Designing a minibinder against a C40 family peptidase

A tryptophan in a surface loop is the most distinctive residue of this site on a C40 family peptidase from Methylococcaceae. The starting design, a helical minibinder of 84 residues, cradled its ring between two helices. All effects on binding described here were computed, as were the structures, and none was measured.

Target sequence: MLLVGCASTPPVPEVKRYPPVVTYALSLQGAPYRWGKASPEEGFDCSGFVQHVYAQQGIRIPRTVSEMAVALPQVSKSDLHAGDLVLFNTVRNKASHVGLYIQDRKFIHAPSSRAGKVQISSLENQYWRQRFIGVRRPNGLEE

Starting binder sequence: QEEEEEEEIFLEHEMKEIVERVASRGNLEALRRIFERIFRRRDLYRRRREFLERIFNEMRRYLRERGEGREFERLLREFRRRFQ

Computed backbone of the complex, before any changes:
């Protein structure tokens, strides 16, 4: 009498306690990629995304990746924490891309017009791993 | 495929950096050089037209908002005529 066909339940999502900066960044997944934009209404480029996310926490950071690389405190890769900025060299000879670290070697970023949107990628991915150049930690972030 | 995807990311990020320099410092020579590289690659332009047009639309919008839209259009028109 009873329908026995149990559909596989998807794995229960893990309940994570992220710092507010990360929780807010995650809420922006899917926002459109746009050069030179830094708001949910207009879209984001990579540095505009992380700048906006930190601005919502009351923390000002530079607008461009190269300024972030120079101005923000460096952190060892072994000390990587949720909310840290991960920097990449996607163009030869300089820091040119930035994301915001979540956990488990994953980061959220606005990568390109091809991707089209804010999305999560992995530091384990060969492309990003090969281009990783460092970590920066904006001042004033509470754990 | 991986090589093409990596080439698109490299090209987009390089063009964005050039455009940012043009807007802040007026270095149109850098923009001209990247156009020469793109338009000489007829296989790239033909096979990746949708990608390149997305990038050109981003460049157009970005440069117009910063007072360089007229020069961008002149350069793009020059290169389209010369190589198409």
């Amino acid at each position: 009498m009873l329908l026995v066909g149990c559909a596989s339940t998807p794995p229960v999502p893990e309940v994570k306690r992220y710092p507010p900066v990360v929780t807010y960044a995650l809420s922006l997944q899917g926002a459109p990629y746009r050069w030179g934009k830094a708001s949910p209404e207009e879209g984001f480029d990579c540095s505009g995304f992380v700048q906006h996310v930190y601005a919502q926490q009351g923390i000002r950071i530079p607008r461009t990746v190269s300024e972030m690389a120079v101005a923000l405190p460096q952190v060892s890769k072994s000390d990587l924490h949720a909310g840290d900025l991960v920097l990449f060299n996607t163009v030869r000879n300089k820091a040119s891309h930035v994301g915001l670290y979540i956990q488990d070697r994953k980061f959220i970023h606005a990568p390109s017009s091809r991707a089209g949107k804010v999305q999560i990628s992995s530091l384990e991915n060969q492309y990003w791993r090969q281009r990783f150049i460092g970590v920066r930690r904006p001042n004033g972030l509470e754990e | 495929q991986e090589e093409e995807e990596e080439e698109e990311i490299f090209l987009e990020h390089e063009m964005k950096e050039i455009v940012e320099r043009v807007a802040s410092r007026g270095n149109l020579e850098a923009l001209r050089r990247i156009f020469e590289r793109i338009f000489r690659r007829r296989d790239l332009y033909r096979r990746r037209r949708e990608f390149l047009e997305r990038i050109f639309n981003e460049m157009r919008r970005y440069l117009r908002e910063r007072g360089e839209g007229r020069e961008f259009e002149r350069l793009l028109r020059e290169f389209r005529r010369r190589f198409q």

That tryptophan, target W35, met E12, K16 and V19 from the binder's first helix and I55, E58, M59 and Y62 from its third. The first helix also ran past target T90, V91, R114 and Y127. Each variant was made from the baseline, meaning the best design so far, and compared with it.

R54W, in the binder's third helix, was predicted to be strongly deleterious. The arginine had only grazed target S113 and R114, whereas the tryptophan rested against S113. Nearby, binder E58 lost its hydrogen bond to the backbone of target W35, so the bulky ring may have disturbed how this helix sat against the loop.

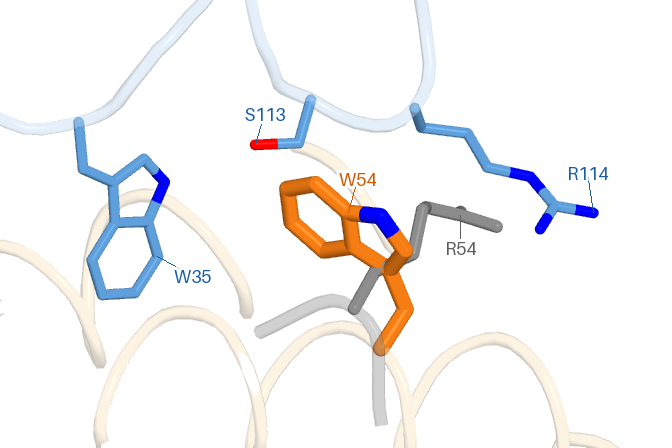
R54W is shown near target W35, S113 and R114, with the old side chain in gray, the new one in orange and target residues in blue. Each close-up shows one of several predicted models, with close polar atoms joined by dashes; the text follows the consensus of the predictions, so the two can differ.

E6Y, early in the first helix, was expected to hurt. The tyrosine kept the glutamate's contact with target Y127 and added a hydrogen bond to target N125, but binder F10 came away from target V91. The new bonding may not have repaid the loss of that nonpolar contact or of the negative charge, though the contacts gave no clear answer.

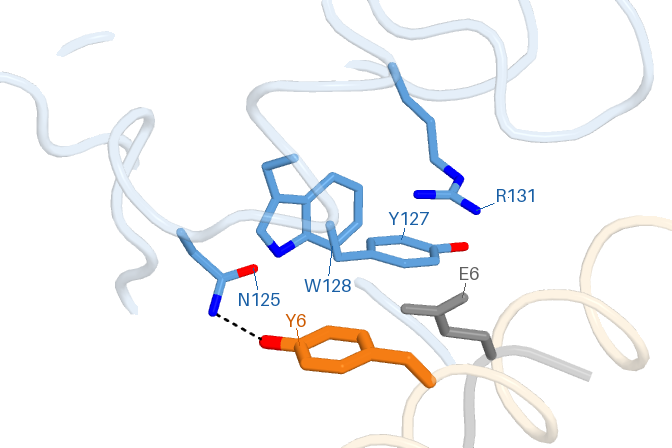
E6Y is shown with target N125, Y127, W128 and R131.

I9A, about a turn further along, was predicted to hurt badly. The isoleucine had lain against target Y127, and with alanine the binder could not be placed reliably on the target. A lone methyl group probably offered too little nonpolar surface to the aromatic ring.

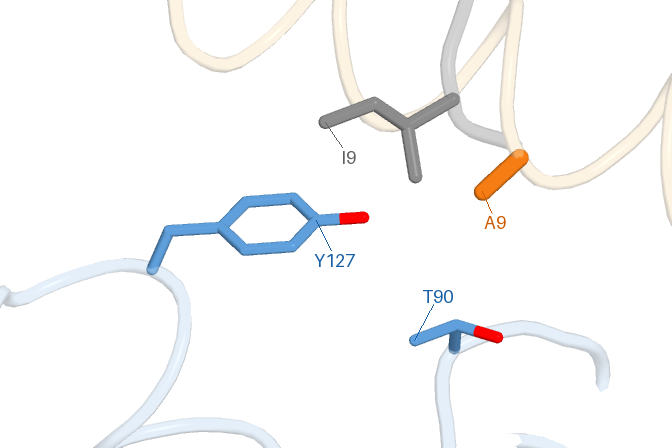
I9A is shown beside target T90 and Y127.

The first-helix changes E8D, H13L and E14V were together predicted to be strongly deleterious. Binder E8 had formed a salt bridge with target R114, and binder E14 had touched target V91. Binder H13 had sat against target H97 while hydrogen bonding to target T90 and the backbone of P111. The variant had no dependable bound structure. Leucine cannot replace those hydrogen bonds and aspartate has less reach than glutamate, but no single change could be blamed.

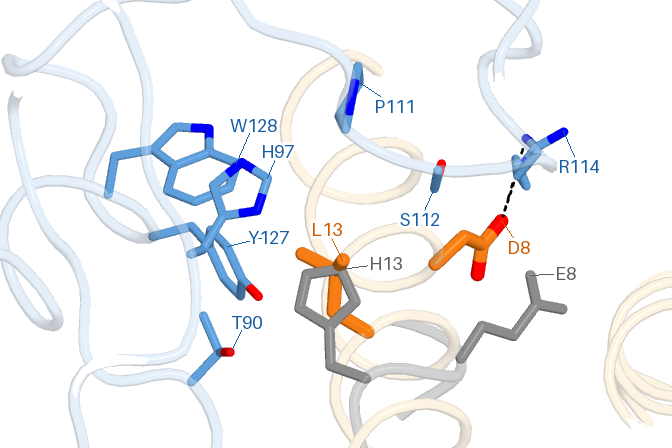
H13L and E8D are shown with target residues including T90, H97, P111 and R114.

E5D, in the loop before the first helix, was predicted to be beneficial, and it became the baseline. The glutamate had leaned on target R114, which the shorter aspartate hardly reached. Meanwhile binder E4 settled against target Y127 and W128 and hydrogen bonded to W128. The benefit may therefore have been indirect, with the loop rearranging to bring a neighbor onto this aromatic patch.

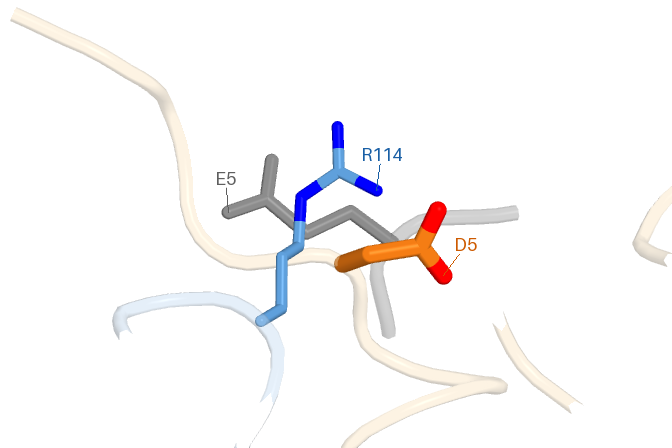
E5D is shown next to target R114.

I9L, in the first helix, was expected to hurt considerably. In the new baseline the isoleucine touched both target T90 and Y127, but leucine kept only Y127. Binder E4 also lost its hold on target W128, and binder E6 no longer lay against target R131. Leucine is as large as isoleucine but branches further from the backbone, which suggests that shape mattered here as well as hydrophobicity.

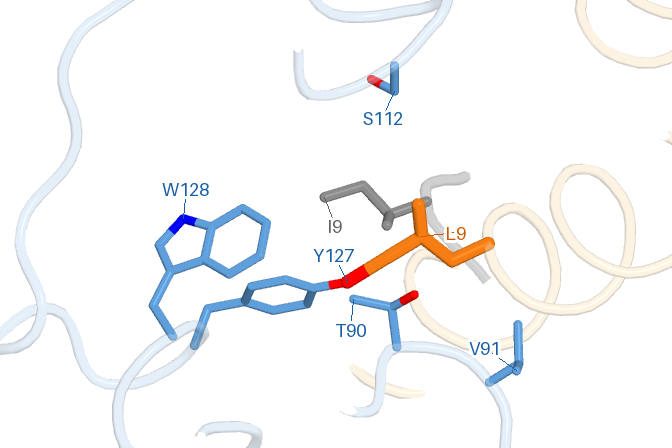
I9L is shown among target T90, V91, S112, Y127 and W128.

A variant combining I34A in the second helix with R54I and L63F in the third was predicted to be highly deleterious. Binder I34 and L63 had no lasting contact with the target. Binder R54, in this baseline, hydrogen bonded to target S113 and lay against target R114 despite their shared positive charge. No reliable placement emerged for the variant. Losing that hydrogen bond or disturbing the binder's own fold could each have contributed.

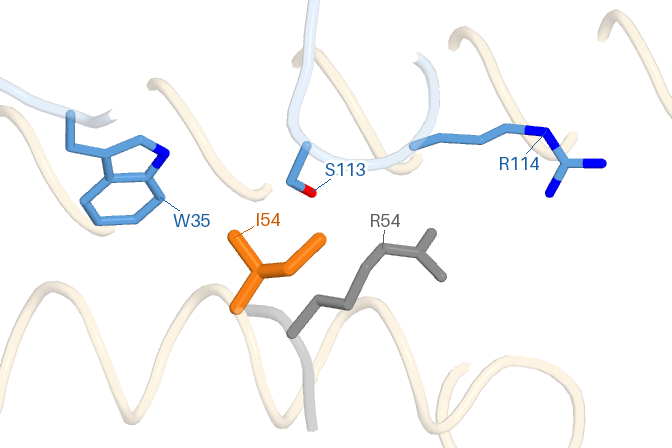
R54I is shown near target W35, S113 and R114, with the variant laid onto the earlier design's pose.

E6Q and E14F in the first helix, with E58V in the third, were expected to hurt severely. Binder E6 had made a salt bridge with target R131, while binder E14 only brushed target V91. Binder E58 had paired with target R34 and hydrogen bonded to the backbone of target W35. How the variant would sit was left uncertain. Removing acidic partners from the target's arginines was a plausible cause, although the changes were not separated.

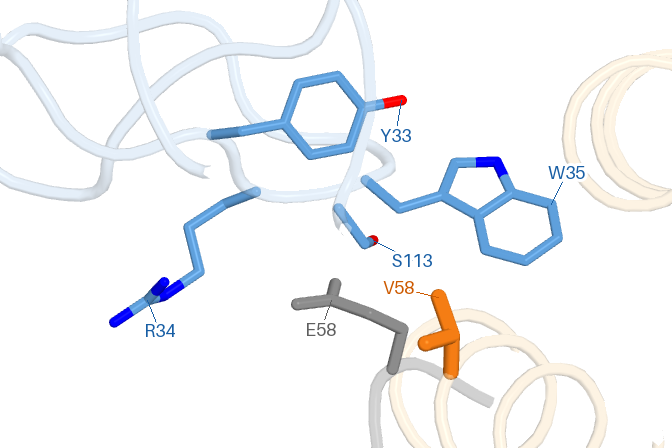
E58V is shown with target Y33, R34, W35 and S113.

Together, E4W in the opening loop, E12Q in the first helix and E58D in the third were predicted to be strongly deleterious. The new tryptophan touched target P111, Y127 and W128 but gave up the glutamate's hydrogen bonds to N125 and W128. Binder Q12 still bonded to target S113 but left W35 for Y33. Binder D58 still touched target W35, yet lost both the bond to its backbone and the salt bridge with target R34. Binder R54 also withdrew from target S113 and R114. Even conservative changes may have been enough to loosen the polar network around target W35.

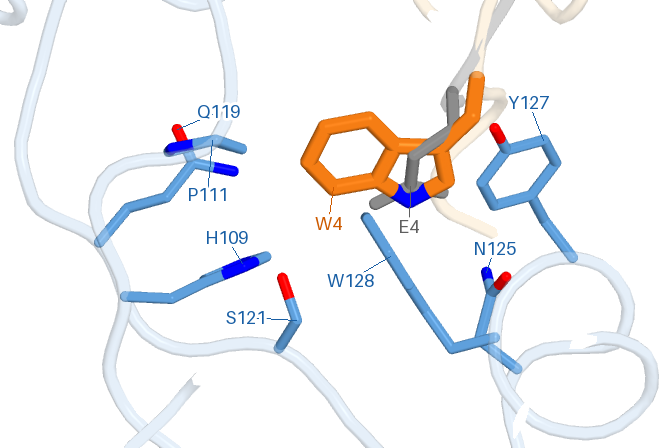
E4W is shown with target residues including P111, N125, Y127 and W128.

The combination of E4D, R21L and E58L, spanning the same loop and helices, was expected to hurt greatly. Binder E4 had hydrogen bonded to target N125 and W128, binder R21 had sat near the like-charged target K94, and binder E58 had held target R34 and W35. The variant found no trustworthy position on the target. Any relief from repulsion was presumably outweighed, perhaps because leucine cannot supply the polar bonds of E58.

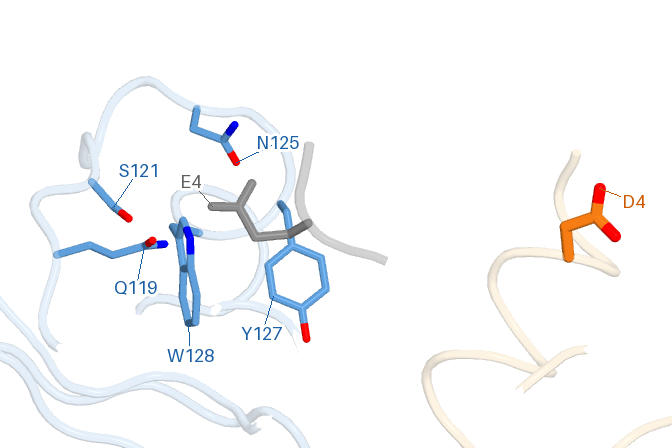
E4D is shown near target N125, Y127 and W128, with the variant superimposed on the earlier design's pose.

M15E and K16R in the first helix, with E65W in the third, were predicted to be highly deleterious. Binder M15 had skimmed target W35, while binder K16 lay along that ring and formed a salt bridge with target D45. Binder E65 had paired with target K37. The variant's bound arrangement was too uncertain to read. A new charge beside the tryptophan, a bulkier basic group and a lost ion pair were all possible causes.

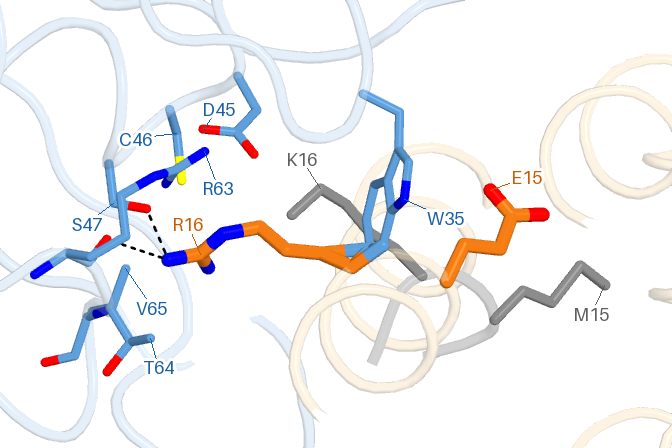
K16R and M15E are shown with target residues including W35 and D45.

F10S, in the first helix, was predicted to be neutral and was not kept. The phenylalanine had rested on target V91, whereas the serine hydrogen bonded to target Y127 and the backbone of T90. Binder D5 gained contact with target R114 and binder I9 with target W128, but binder E4 slipped off target Y127 and W128. Gains and losses appeared to cancel.

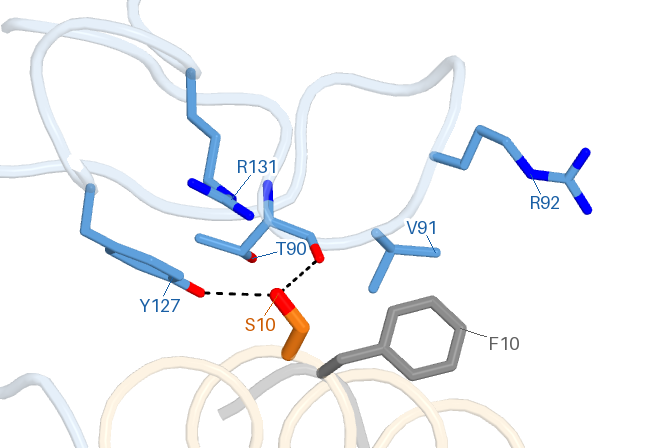
F10S is shown with target T90, V91, R92, Y127 and R131.

E4M in the opening loop, M15L in the first helix and I34A in the second were together expected to help, and all three entered the baseline. Methionine gave up the glutamate's hydrogen bonds but stayed against target Y127 and W128, whose rings suit a flexible nonpolar side chain. Binder L15 only grazed target W35, as before, and binder A34 made no steady contact. Elsewhere, binder E2 gained a hydrogen bond to target S121 and binder E17 settled against target K94, while binder E6 eased away from target R131 and binder R54 lost its bond to target S113. None of the changes could be credited alone, but I34A was evidently tolerable in this company.

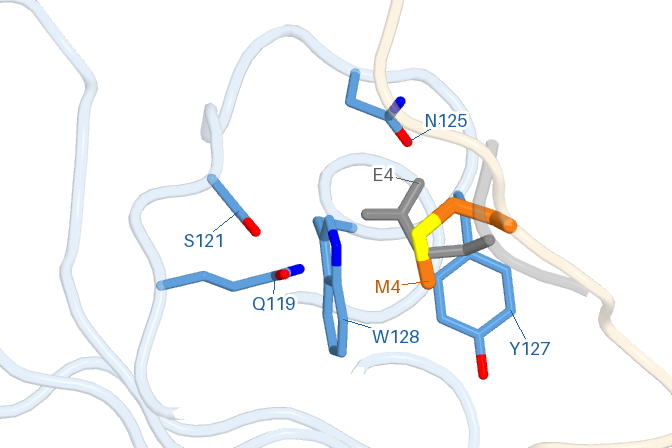
E4M is shown among target Q119, S121, N125, Y127 and W128.

D5E in the loop, with I9L and E17F in the first helix, was predicted to be deleterious. The restored glutamate formed a salt bridge with target R114. Leucine kept target Y127 but traded T90 for W128, and phenylalanine touched target K94 without the former salt bridge. Binder E2 lost target S121, and binder M4 lost target Y127. The result fitted the earlier preferences for binder D5 and I9, leaving the effect of E17F unknown.

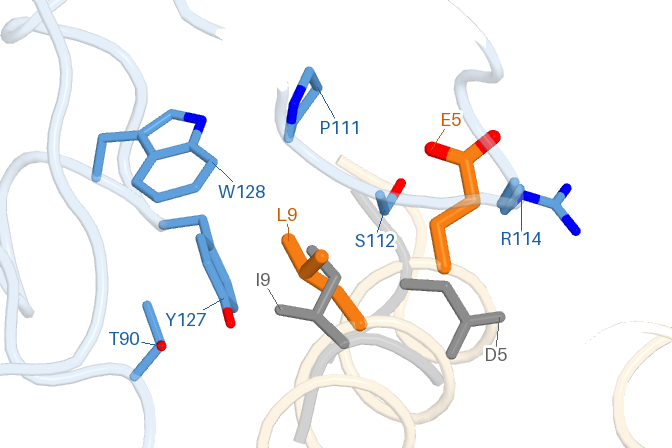
I9L and D5E are shown with target residues including T90, R114, Y127 and W128.

F10S, now made on the baseline carrying M4, was expected to make little difference, and the baseline stood. The phenylalanine's contacts with target V91 and R92 gave way to hydrogen bonding with target Y127. Contact was also lost between binder E2 and target S121, binder M4 and target Y127, and binder I9 and target T90. Polar bonding again seemed roughly to offset lost packing.

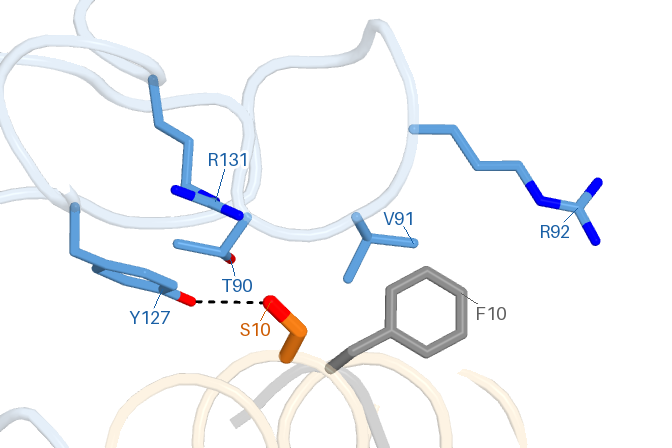
F10S is shown beside target T90, V91, R92, Y127 and R131.

E20W in the first helix, with R54N and R61K in the third, was predicted to hurt badly. Each original residue had been near a like charge: binder E20 by target D45, binder R54 by target R114 and binder R61 by target R34. The tryptophan reached target T64, while the asparagine and lysine had no lasting target contact. Binder E58 lost its salt bridge with target R34 and its bond to the backbone of target W35, which may have cost more than easing the repulsions gained.

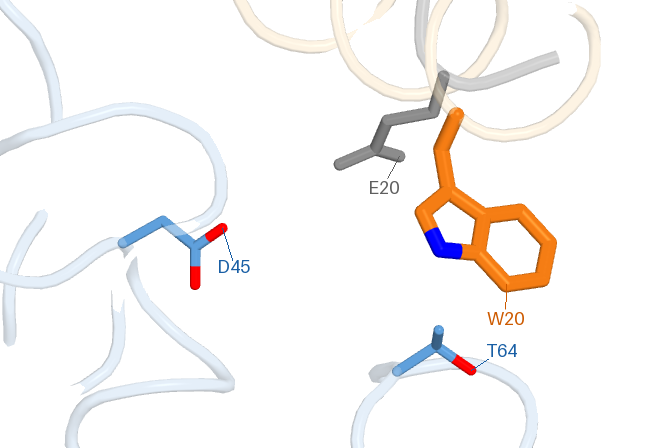
E20W is shown with target D45 and T64.

The best design overall carried E4M, E5D, M15L and I34A. It was predicted to be a large improvement on the start, and its interface was modelled with confidence.

Final binder sequence: QEEMDEEEIFLEHELKEIVERVASRGNLEALRRAFERIFRRRDLYRRRREFLERIFNEMRRYLRERGEGREFERLLREFRRRFQ

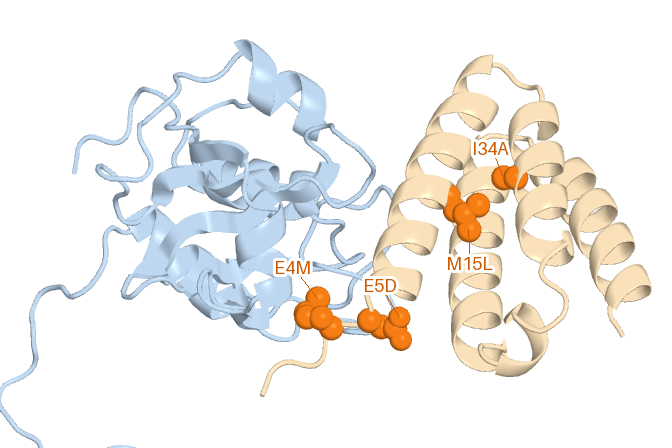
The whole final complex is shown with the target in pale blue, the binder in pale orange and the side chains that differ from the start as orange spheres.

The predictions favored a binder that surrounds target W35 with the largely nonpolar V19, I55, M59 and Y62 and secures it with glutamates at positions 12 and 58. Every variant that replaced binder E58 or broke its polar bonds fared far worse, although E58 was never changed alone. The best design also kept binder H13 for hydrogen bonding to target T90 and P111, binder K16 opposite target D45, and acidic side chains facing target K37, R92, K94, R114 and R131. Support for these came from the modelled contacts and mostly from grouped changes.

At the aromatic patch of target Y127 and W128, the predictions favored isoleucine at binder position 9, the short aspartate at nearby position 5, and a side chain at position 4 that lies against both rings, such as methionine. Position 10 accepted either phenylalanine or serine. They argued against alanine or leucine at 9, tyrosine at 6 and tryptophan at 54, and against removing like-charge neighbors at the expense of the bonds around target W35.